Target, a putative pyridoxamine 5'-phosphate oxidase domain from Elstera cyanobacteriorum: MAAQVYPSPDLARFLEGPITAVLAVAGPGGIPVITRGIACQWRGDEVGIFLNGLDRTMIDPVPPLGASVAGVMCRPTSLQTYQIKGRFLGLRDADAGEQHWLLGAVERMVVEFQKVDYPEPQSRAYLGYDPALLTVFRYRPEAIFDQTPGPQAGRQIAGAA

Starting minibinder, 63 residues: MTKEERAEAFAEKVDKAAENPEKLTKEEFRELFDEWARAVKKGDLDGEIFMKAFYFFTDYLLR

Modelled complex:
């Protein structure tokens, strides 16, 4: 029986703030592909990871619905890190609200990178995107692992064992 | 060692681990991951080395 996985209040606040994101998705034949995201949102029973145009092309051909997904999200200042596993729900263009939200998220992330002494030009190159090509990679979470560096790295904190 | 020398030495460890990630034990991964965390907190790494290591660690965790 697969129970719904929802973020704890702490995880919800973590994901609402500045984080780095990388994802892996099982492609045709079960061969995984990896790309990165600019930001993510967990809304309801879905995680959405924002991909710029180049990052989006890394997952072509589009994986089948239900393909296994793992995302890793890390906050540079704390190195707090979560791995969120689940199932692929498809791609869609970012809507107007998401376009607006992402502008703020990028600015918060530039500030976050500066706090760990990474220069603004490198940060903006990393976070850059063409709004016309902004894509949301959607997946349904099934398990959450704490991957923060330290003795508890790898601990499952949600989902079926 | 200077900041630049420490960063280069760390980047070489990441490159070496990335050549054969299948041979990296969980203990060796944890040690390298903790070293990265300390280097980030200390401000030793430039953005290129930070991101190279971050991508390697997330790739390892995604296996």

The target site spanned strands carrying Val22, Ile34, Val72, Leu79 and Gln83, helices carrying Phe113, Val116 and Tyr126, and loops around Pro76, Tyr118 and Pro149. Nothing here was measured: the structures were predicted, and every binding outcome was inferred from them. Each round mutated the best binder so far, called the parent. The starting design could not be placed reliably on the target.

## Round 1: Arg30Met

Arg30, in the binder's second helix, had no known partner because the parent's position was uncertain. Changing it to methionine was predicted to weaken binding. The variant was also poorly placed, so contacts could not explain the result. The starting design remained the parent.

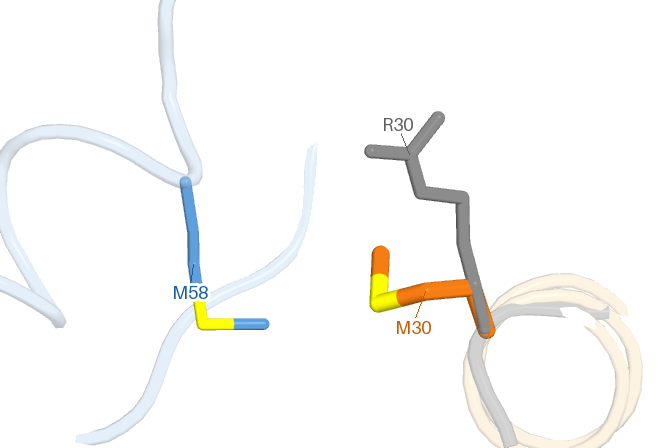
Arg30Met near target Met58, with the old binder laid onto the new pose, the old side chain gray, the new one orange and target residues blue. Dashes in these pictures mark polar contacts in a single prediction; the description keeps to bonds found in a majority of the models.

## Round 2: Arg30Leu

The same arginine, still without an assigned contact, became leucine. Predicted binding was weaker, and the mutation was dropped. Again no dependable pose emerged. Both replacements removed a charged hydrogen-bond donor, which may have mattered here.

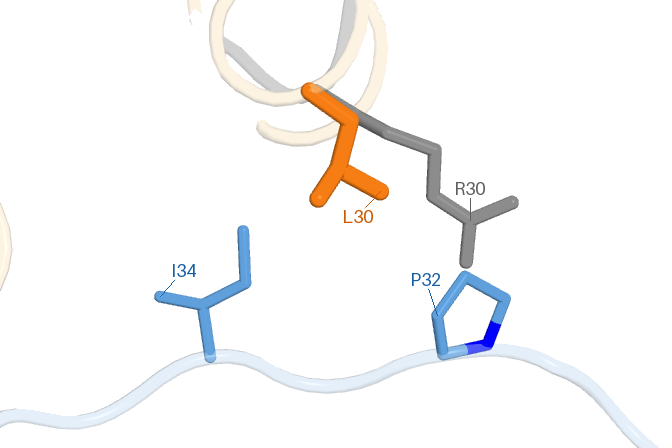
Arg30Leu near target Pro32 and Ile34, with the old binder laid onto the new pose.

## Round 3: Val40His

Val40, further along the second helix and likewise without known partners, became histidine. The modelled interface improved, and this variant became the parent. The binder now had a defined pose, with His40 hydrogen-bonding to the backbone of target Pro76 and Thr77 and resting against Leu79 and Val116. Histidine offers both a flat ring and polar nitrogens, so it probably anchored this loop in a way valine could not.

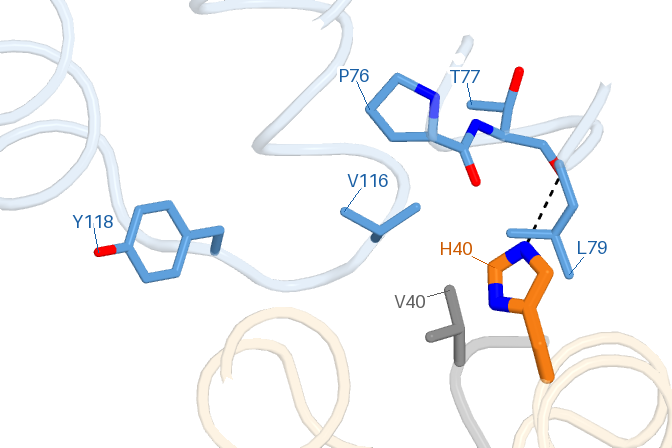
Val40His with target Pro76, Thr77, Leu79, Val116 and Tyr118.

## Round 4: Asp59Asn

Asp59, in the binder's third helix, only grazed target Ile34. Replacing it with asparagine was predicted to be harmless, but offered no reason to change the parent. Asn59 made the same glancing contact, while binder Leu62 picked up packing against target Ile34. The charge at this peripheral position seemed to matter little.

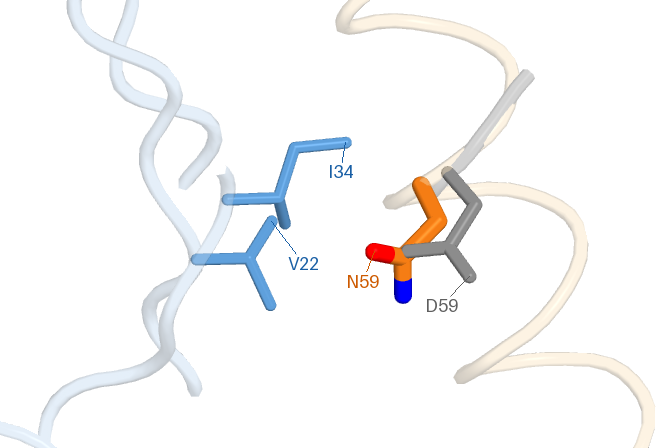
Asp59Asn with target Val22 and Ile34.

## Round 5: Asp34Phe

The binder's Asp34, in the second helix, hydrogen-bonded to the backbone of target Gly150. Phenylalanine in its place was a predicted loss and was discarded. The binder no longer had a reliable position. A bulky ring with no hydrogen-bonding group was probably a poor partner for exposed loop backbone.

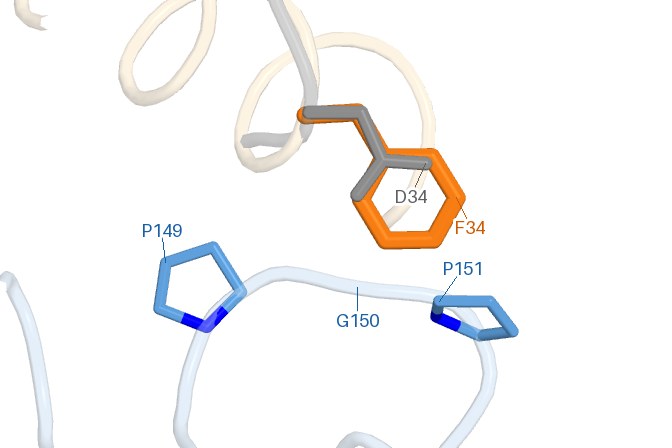
Asp34Phe with target Pro149, Gly150 and Pro151.

## Round 6: His40Pro, Asp46Ala and Met51Lys

In the parent, His40 held the target's Pro76–Thr77 backbone and touched Leu79 and Val116. Asp46, in a binder loop, brushed target Val116 and Asp117, and Met51, in the third helix, lay against target Phe113, Tyr118 and Tyr126. With proline, alanine and lysine in their respective places, the modelled interface deteriorated sharply, and the set was rejected.

No trustworthy pose remained. Proline removed the histidine's hydrogen bonds and could have distorted the helix, while lysine brought a charge to an aromatic patch. Either might have sufficed, but their effects were not separated.

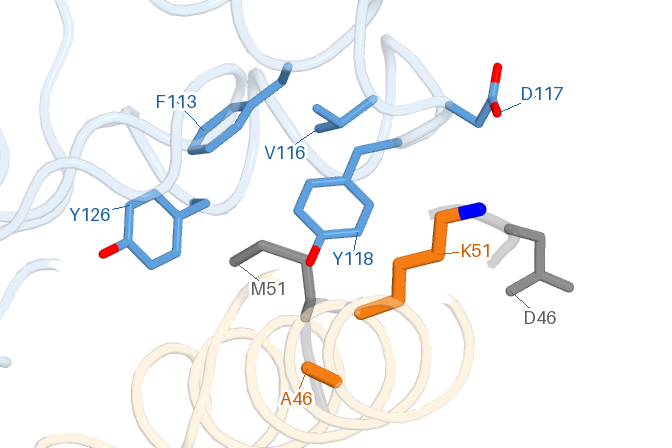
Met51Lys and Asp46Ala with target Phe113, Val116, Asp117, Tyr118 and Tyr126.

## Round 7: Phe33Ile

Phe33, in the second helix, leaned on target Gln147 and Pro149. Isoleucine here was predicted to strengthen binding greatly, and the variant became the parent. Ile33 kept only the Pro149 contact, but binder Phe57 gained packing on target Thr81, as did Leu62 on target Ile34. The smaller side chain may have let the binder settle more snugly, although these contacts alone did not explain so large a gain.

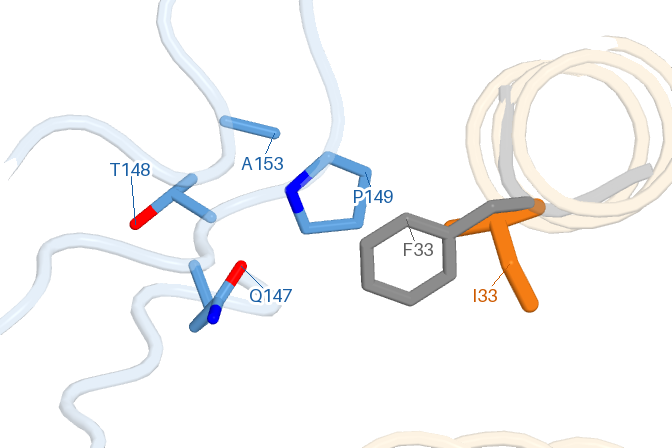
Phe33Ile with target Gln147, Thr148, Pro149 and Ala153.

## Round 8: Glu8Gln

Glu8, in the binder's first helix, had no consistent contact with the target. With glutamine there, predicted binding was essentially unchanged, and the parent stayed. Gln8 found no partner either, as expected for a position away from the interface.

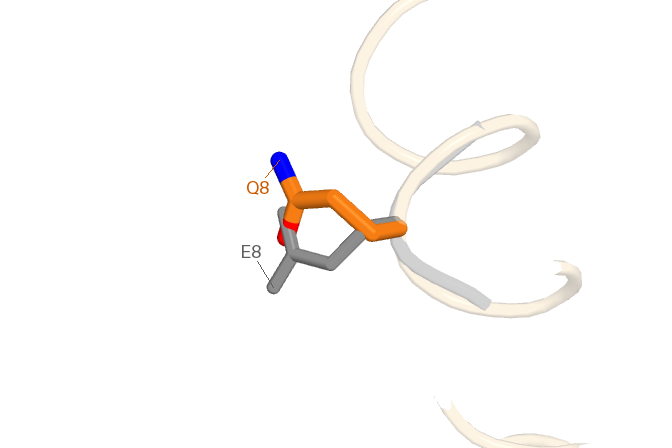
Glu8Gln, with no target residue near enough to draw.

## Round 9: Leu45Met, Phe50Met and Asp59Asn

Leu45, in a binder loop, skimmed target Asp117, and Asp59 skimmed target Ile34. Phe50, in the third helix, sat against target Pro76, Leu79 and Val116. Changing Leu45 and Phe50 to methionine and Asp59 to asparagine was predicted to be very harmful, and none of the three was kept.

Met45 and Asn59 retained the faint contacts, but Met50 reached only Pro76, and binder Tyr55 stopped packing on target Tyr126. Loss of the broad ring at 50 was the likeliest cause, particularly as Asp59Asn had been neutral in an earlier parent, but Phe50Met was not tested alone.

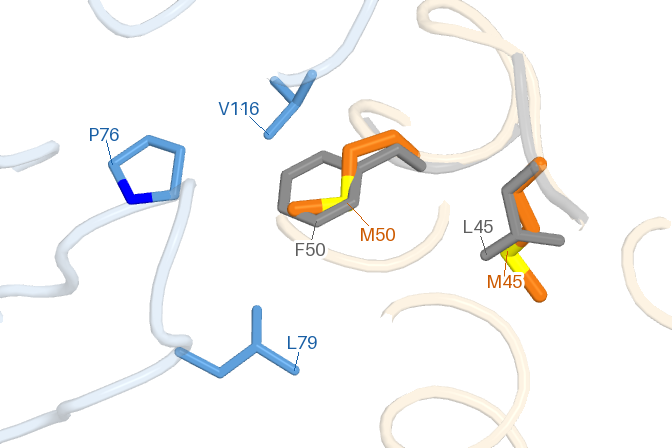
Phe50Met and Leu45Met with target Pro76, Leu79 and Val116.

## Round 10: Glu48Met

Glu48, near the start of the third helix, made no lasting target contact. Methionine there produced neither a predicted gain nor a loss, so the parent was retained. Met48 did pack against target Tyr118. Methionine suits aromatic rings, but this contact was perhaps too peripheral to count by itself.

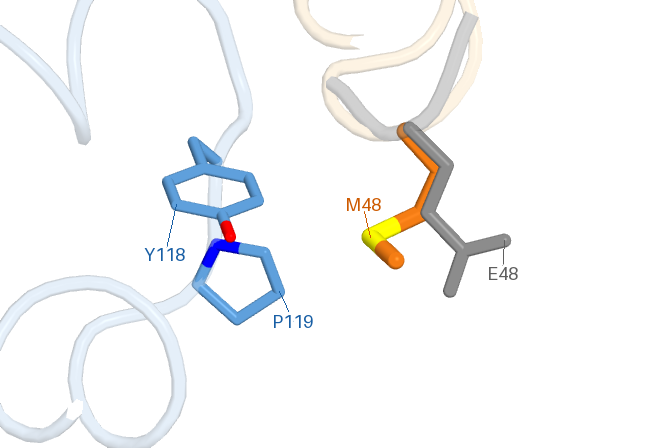
Glu48Met with target Tyr118 and Pro119.

## Round 11: Ile33Arg

Ile33, which rested on target Pro149, became arginine. The modelled interface was about as good as before, and isoleucine stayed. Arg33 kept the Pro149 packing and hydrogen-bonded to the backbone of target Gln147. Binder Tyr55 gained a hydrogen bond to target Tyr126, while Met51 lost touch with that tyrosine and Phe57 with target Thr81. The new polar contacts may have offset the lost packing.

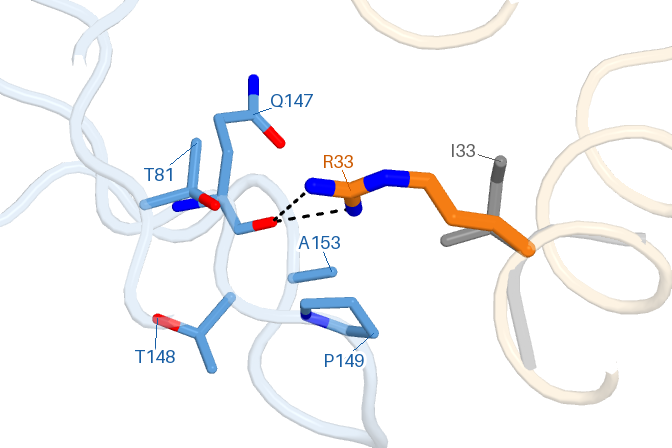
Ile33Arg with target Thr81, Gln147, Thr148, Pro149 and Ala153.

## Round 12: Leu61His

Leu61, near the end of the third helix, packed against target Val72 and Gln147, and its backbone hydrogen-bonded to target Gln83. Predicted binding was much weaker with histidine, which was not adopted.

His61 preserved the Gln83 and Gln147 contacts but lost Val72. Binder Phe50, Phe57 and Leu62 also parted from target Val116, Thr81 and Val22, respectively. New contacts from binder Trp36, Gly47 and Tyr55 did not compensate. A polar ring probably fitted poorly against the nonpolar Val72 and shifted the helix.

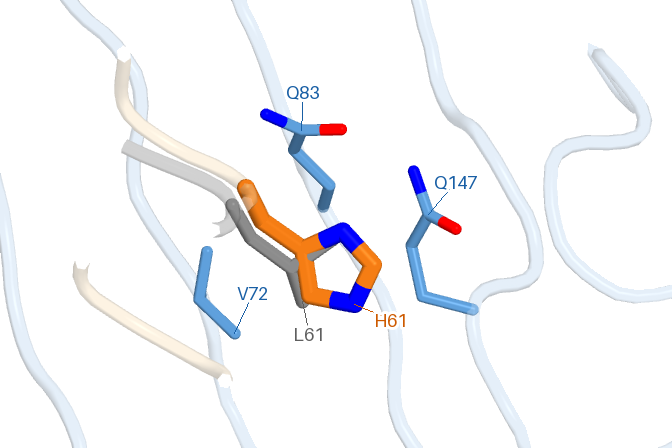
Leu61His with target Val72, Gln83 and Gln147.

## Round 13: Leu62Ile

Binder Leu62 nestled among target Val22, Leu23, Ala24, Ile34, Ala70 and Val72. Its isomer isoleucine was predicted to weaken binding and was set aside. Ile62 kept most of those neighbours but exchanged Val22 for Gly71, and binder Met51 lost target Tyr126. Since the two side chains are similarly hydrophobic, shape was the likely issue: isoleucine branches closer to the backbone.

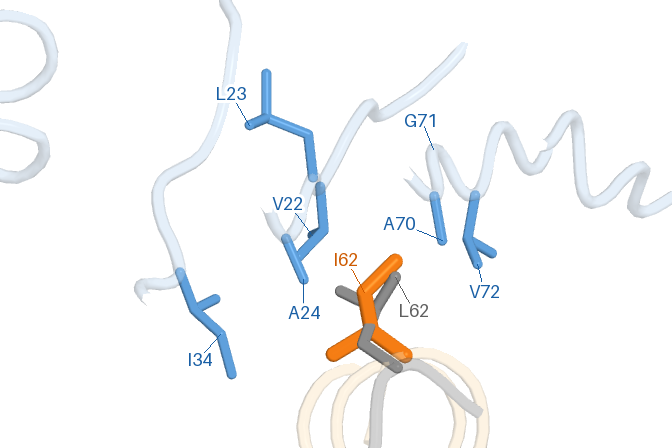
Leu62Ile with target Val22, Leu23, Ala24, Ile34, Ala70, Gly71 and Val72.

## Round 14: Tyr55Trp

Tyr55, midway along the third helix, lay against target Tyr126. Enlarging it to tryptophan left predicted binding about level, and the parent did not change. Trp55 touched target Thr20 as well as Tyr126, and binder Phe54 reached target Pro76. However, His40 lost its hydrogen bond to Pro76 and its packing on Val116, and Gly47 lost a backbone hydrogen bond to target Asp117. The larger ring seemed to be accommodated at a cost elsewhere.

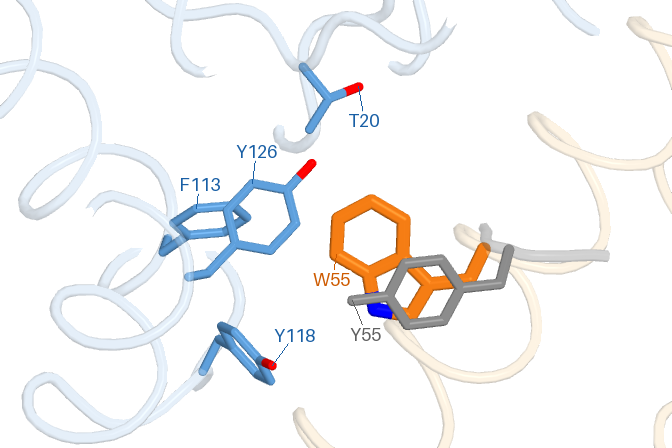
Tyr55Trp with target Thr20, Phe113, Tyr118 and Tyr126.

## Round 15: Trp36Phe, Glu48Met and Phe54Ile

Trp36, in the second helix, touched target Leu79. In the third helix, Glu48 had no steady partner and Phe54 touched target Thr20 and Cys74. Changing them to phenylalanine, methionine and isoleucine, respectively, was predicted to be helpful, and all three entered the parent.

Phe36 stayed on Leu79, Met48 lay against target Tyr118, Pro119 and Gln122, and Ile54 packed on Cys74 and Pro76. Binder Tyr55 gained a hydrogen bond to target Tyr126, while Thr58 lost target Val22. Trimming two large rings may have eased the fit and helped Met48 reach further. Glu48Met alone had been neutral, and no single mutation could be credited.

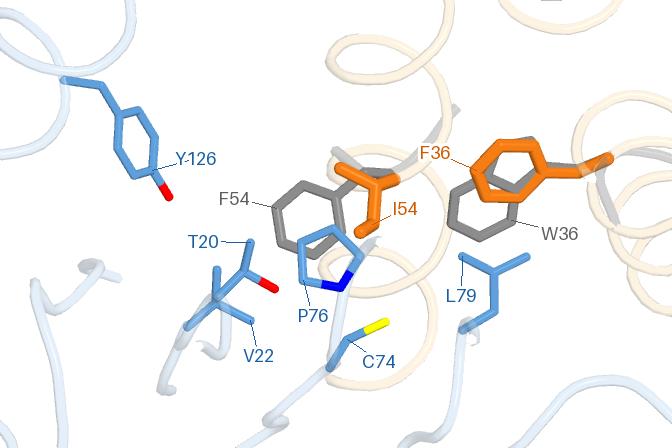
Phe54Ile and Trp36Phe with target Thr20, Val22, Cys74, Pro76, Leu79 and Tyr126.

## Round 16: Ala37Phe

Ala37, in the second helix, sat against target Pro149. Substituting phenylalanine brought a large predicted loss, so alanine was retained. The variant could not be positioned with confidence. Where a methyl group already reached the target, there was probably no room for a ring.

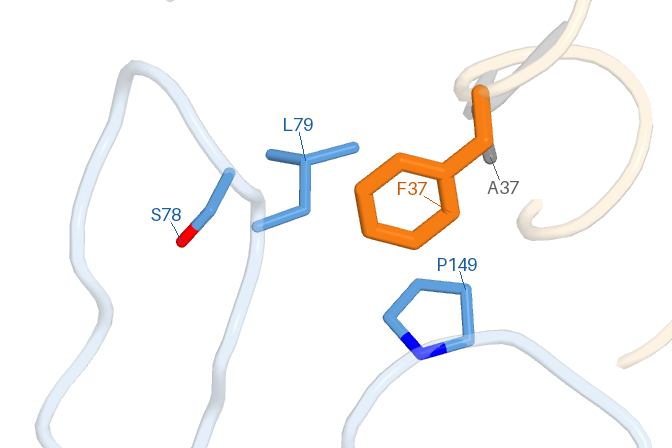
Ala37Phe laid onto the parent's pose, with target Ser78, Leu79 and Pro149.

## Round 17: Ala9Arg

Ala9, in the first helix, had no regular target contact. Arginine there was predicted to be harmless but no better, and was not carried forward. Arg9 also stayed clear of the target, which probably explained why its size and charge made no difference.

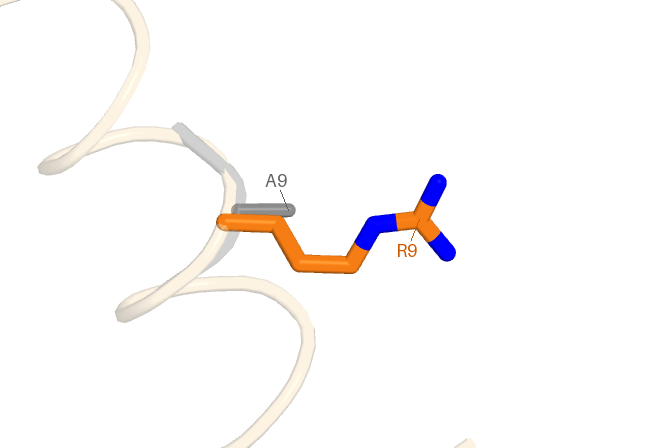
Ala9Arg, with no target residue within drawing range.

## Round 18: Ile33Arg

Ile33, still against target Pro149, was changed to arginine in the newer parent. Predicted binding hardly moved, and the parent stood. Arg33 again packed on Pro149 and hydrogen-bonded to the Gln147 backbone. Binder Asp34 gained a hydrogen bond to the target's Gly150 backbone, and Thr58 regained target Val22. Meanwhile, Ile54 lost target Cys74 and Pro76, and Phe57 lost Thr81. Gains and losses apparently balanced once more.

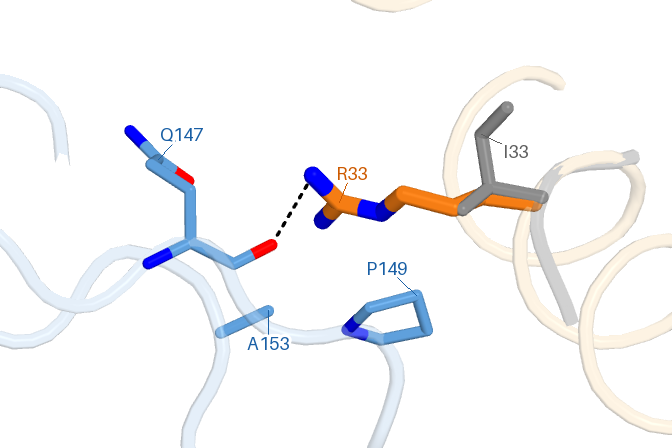
Ile33Arg with target Gln147, Pro149 and Ala153.

## The final design

The best design overall came from round 15 and carried Phe33Ile, Trp36Phe, Val40His, Glu48Met and Phe54Ile. Its predicted binding was far stronger than that of the start, and its interface was modelled with confidence.

Final sequence: MTKEERAEAFAEKVDKAAENPEKLTKEEFRELIDEFARAHKKGDLDGMIFMKAIYFFTDYLLR

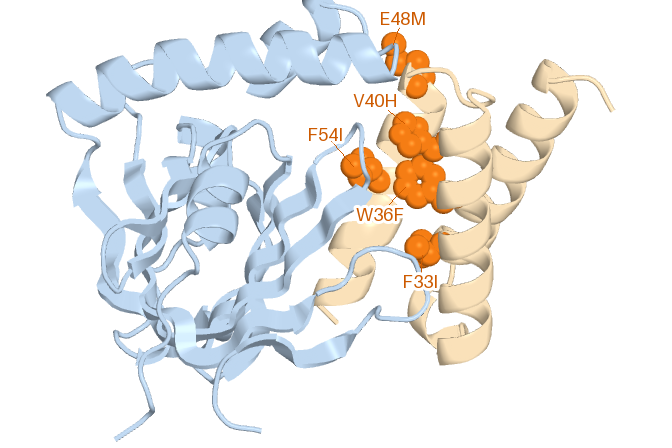
The whole final complex, with the target pale blue, the binder pale orange and the side chains that differ from the start as orange spheres.

## What this target wants

The predictions favored nonpolar packing along the binder's third helix. Leucine suited position 61, against target Val72, and position 62, among the strand residues around Val22 and Ile34. Phe50 covered target Pro76, Leu79 and Val116, while Met51 and an aromatic residue at 55 met the patch around Tyr126. The evidence for Phe50 and Met51 came from combined mutations, and Phe36, Met48 and Ile54 were favored only as a set.

Along the second helix, the models favored modest bulk and hydrogen bonds to the target's loop backbone. His40 engaged Pro76 and Thr77, and Arg30 bonded to Gly150 in the final model. Beside target Pro149, position 33 did much better with isoleucine than phenylalanine and accepted arginine, while alanine suited position 37.

The changes to avoid, according to the predictions, were phenylalanine at binder positions 33, 34 or 37, methionine or leucine at 30, histidine at 61 and isoleucine at 62. The substitutions tried singly at 8, 9 and 59 made little difference, and an added contact did not by itself mean stronger predicted binding.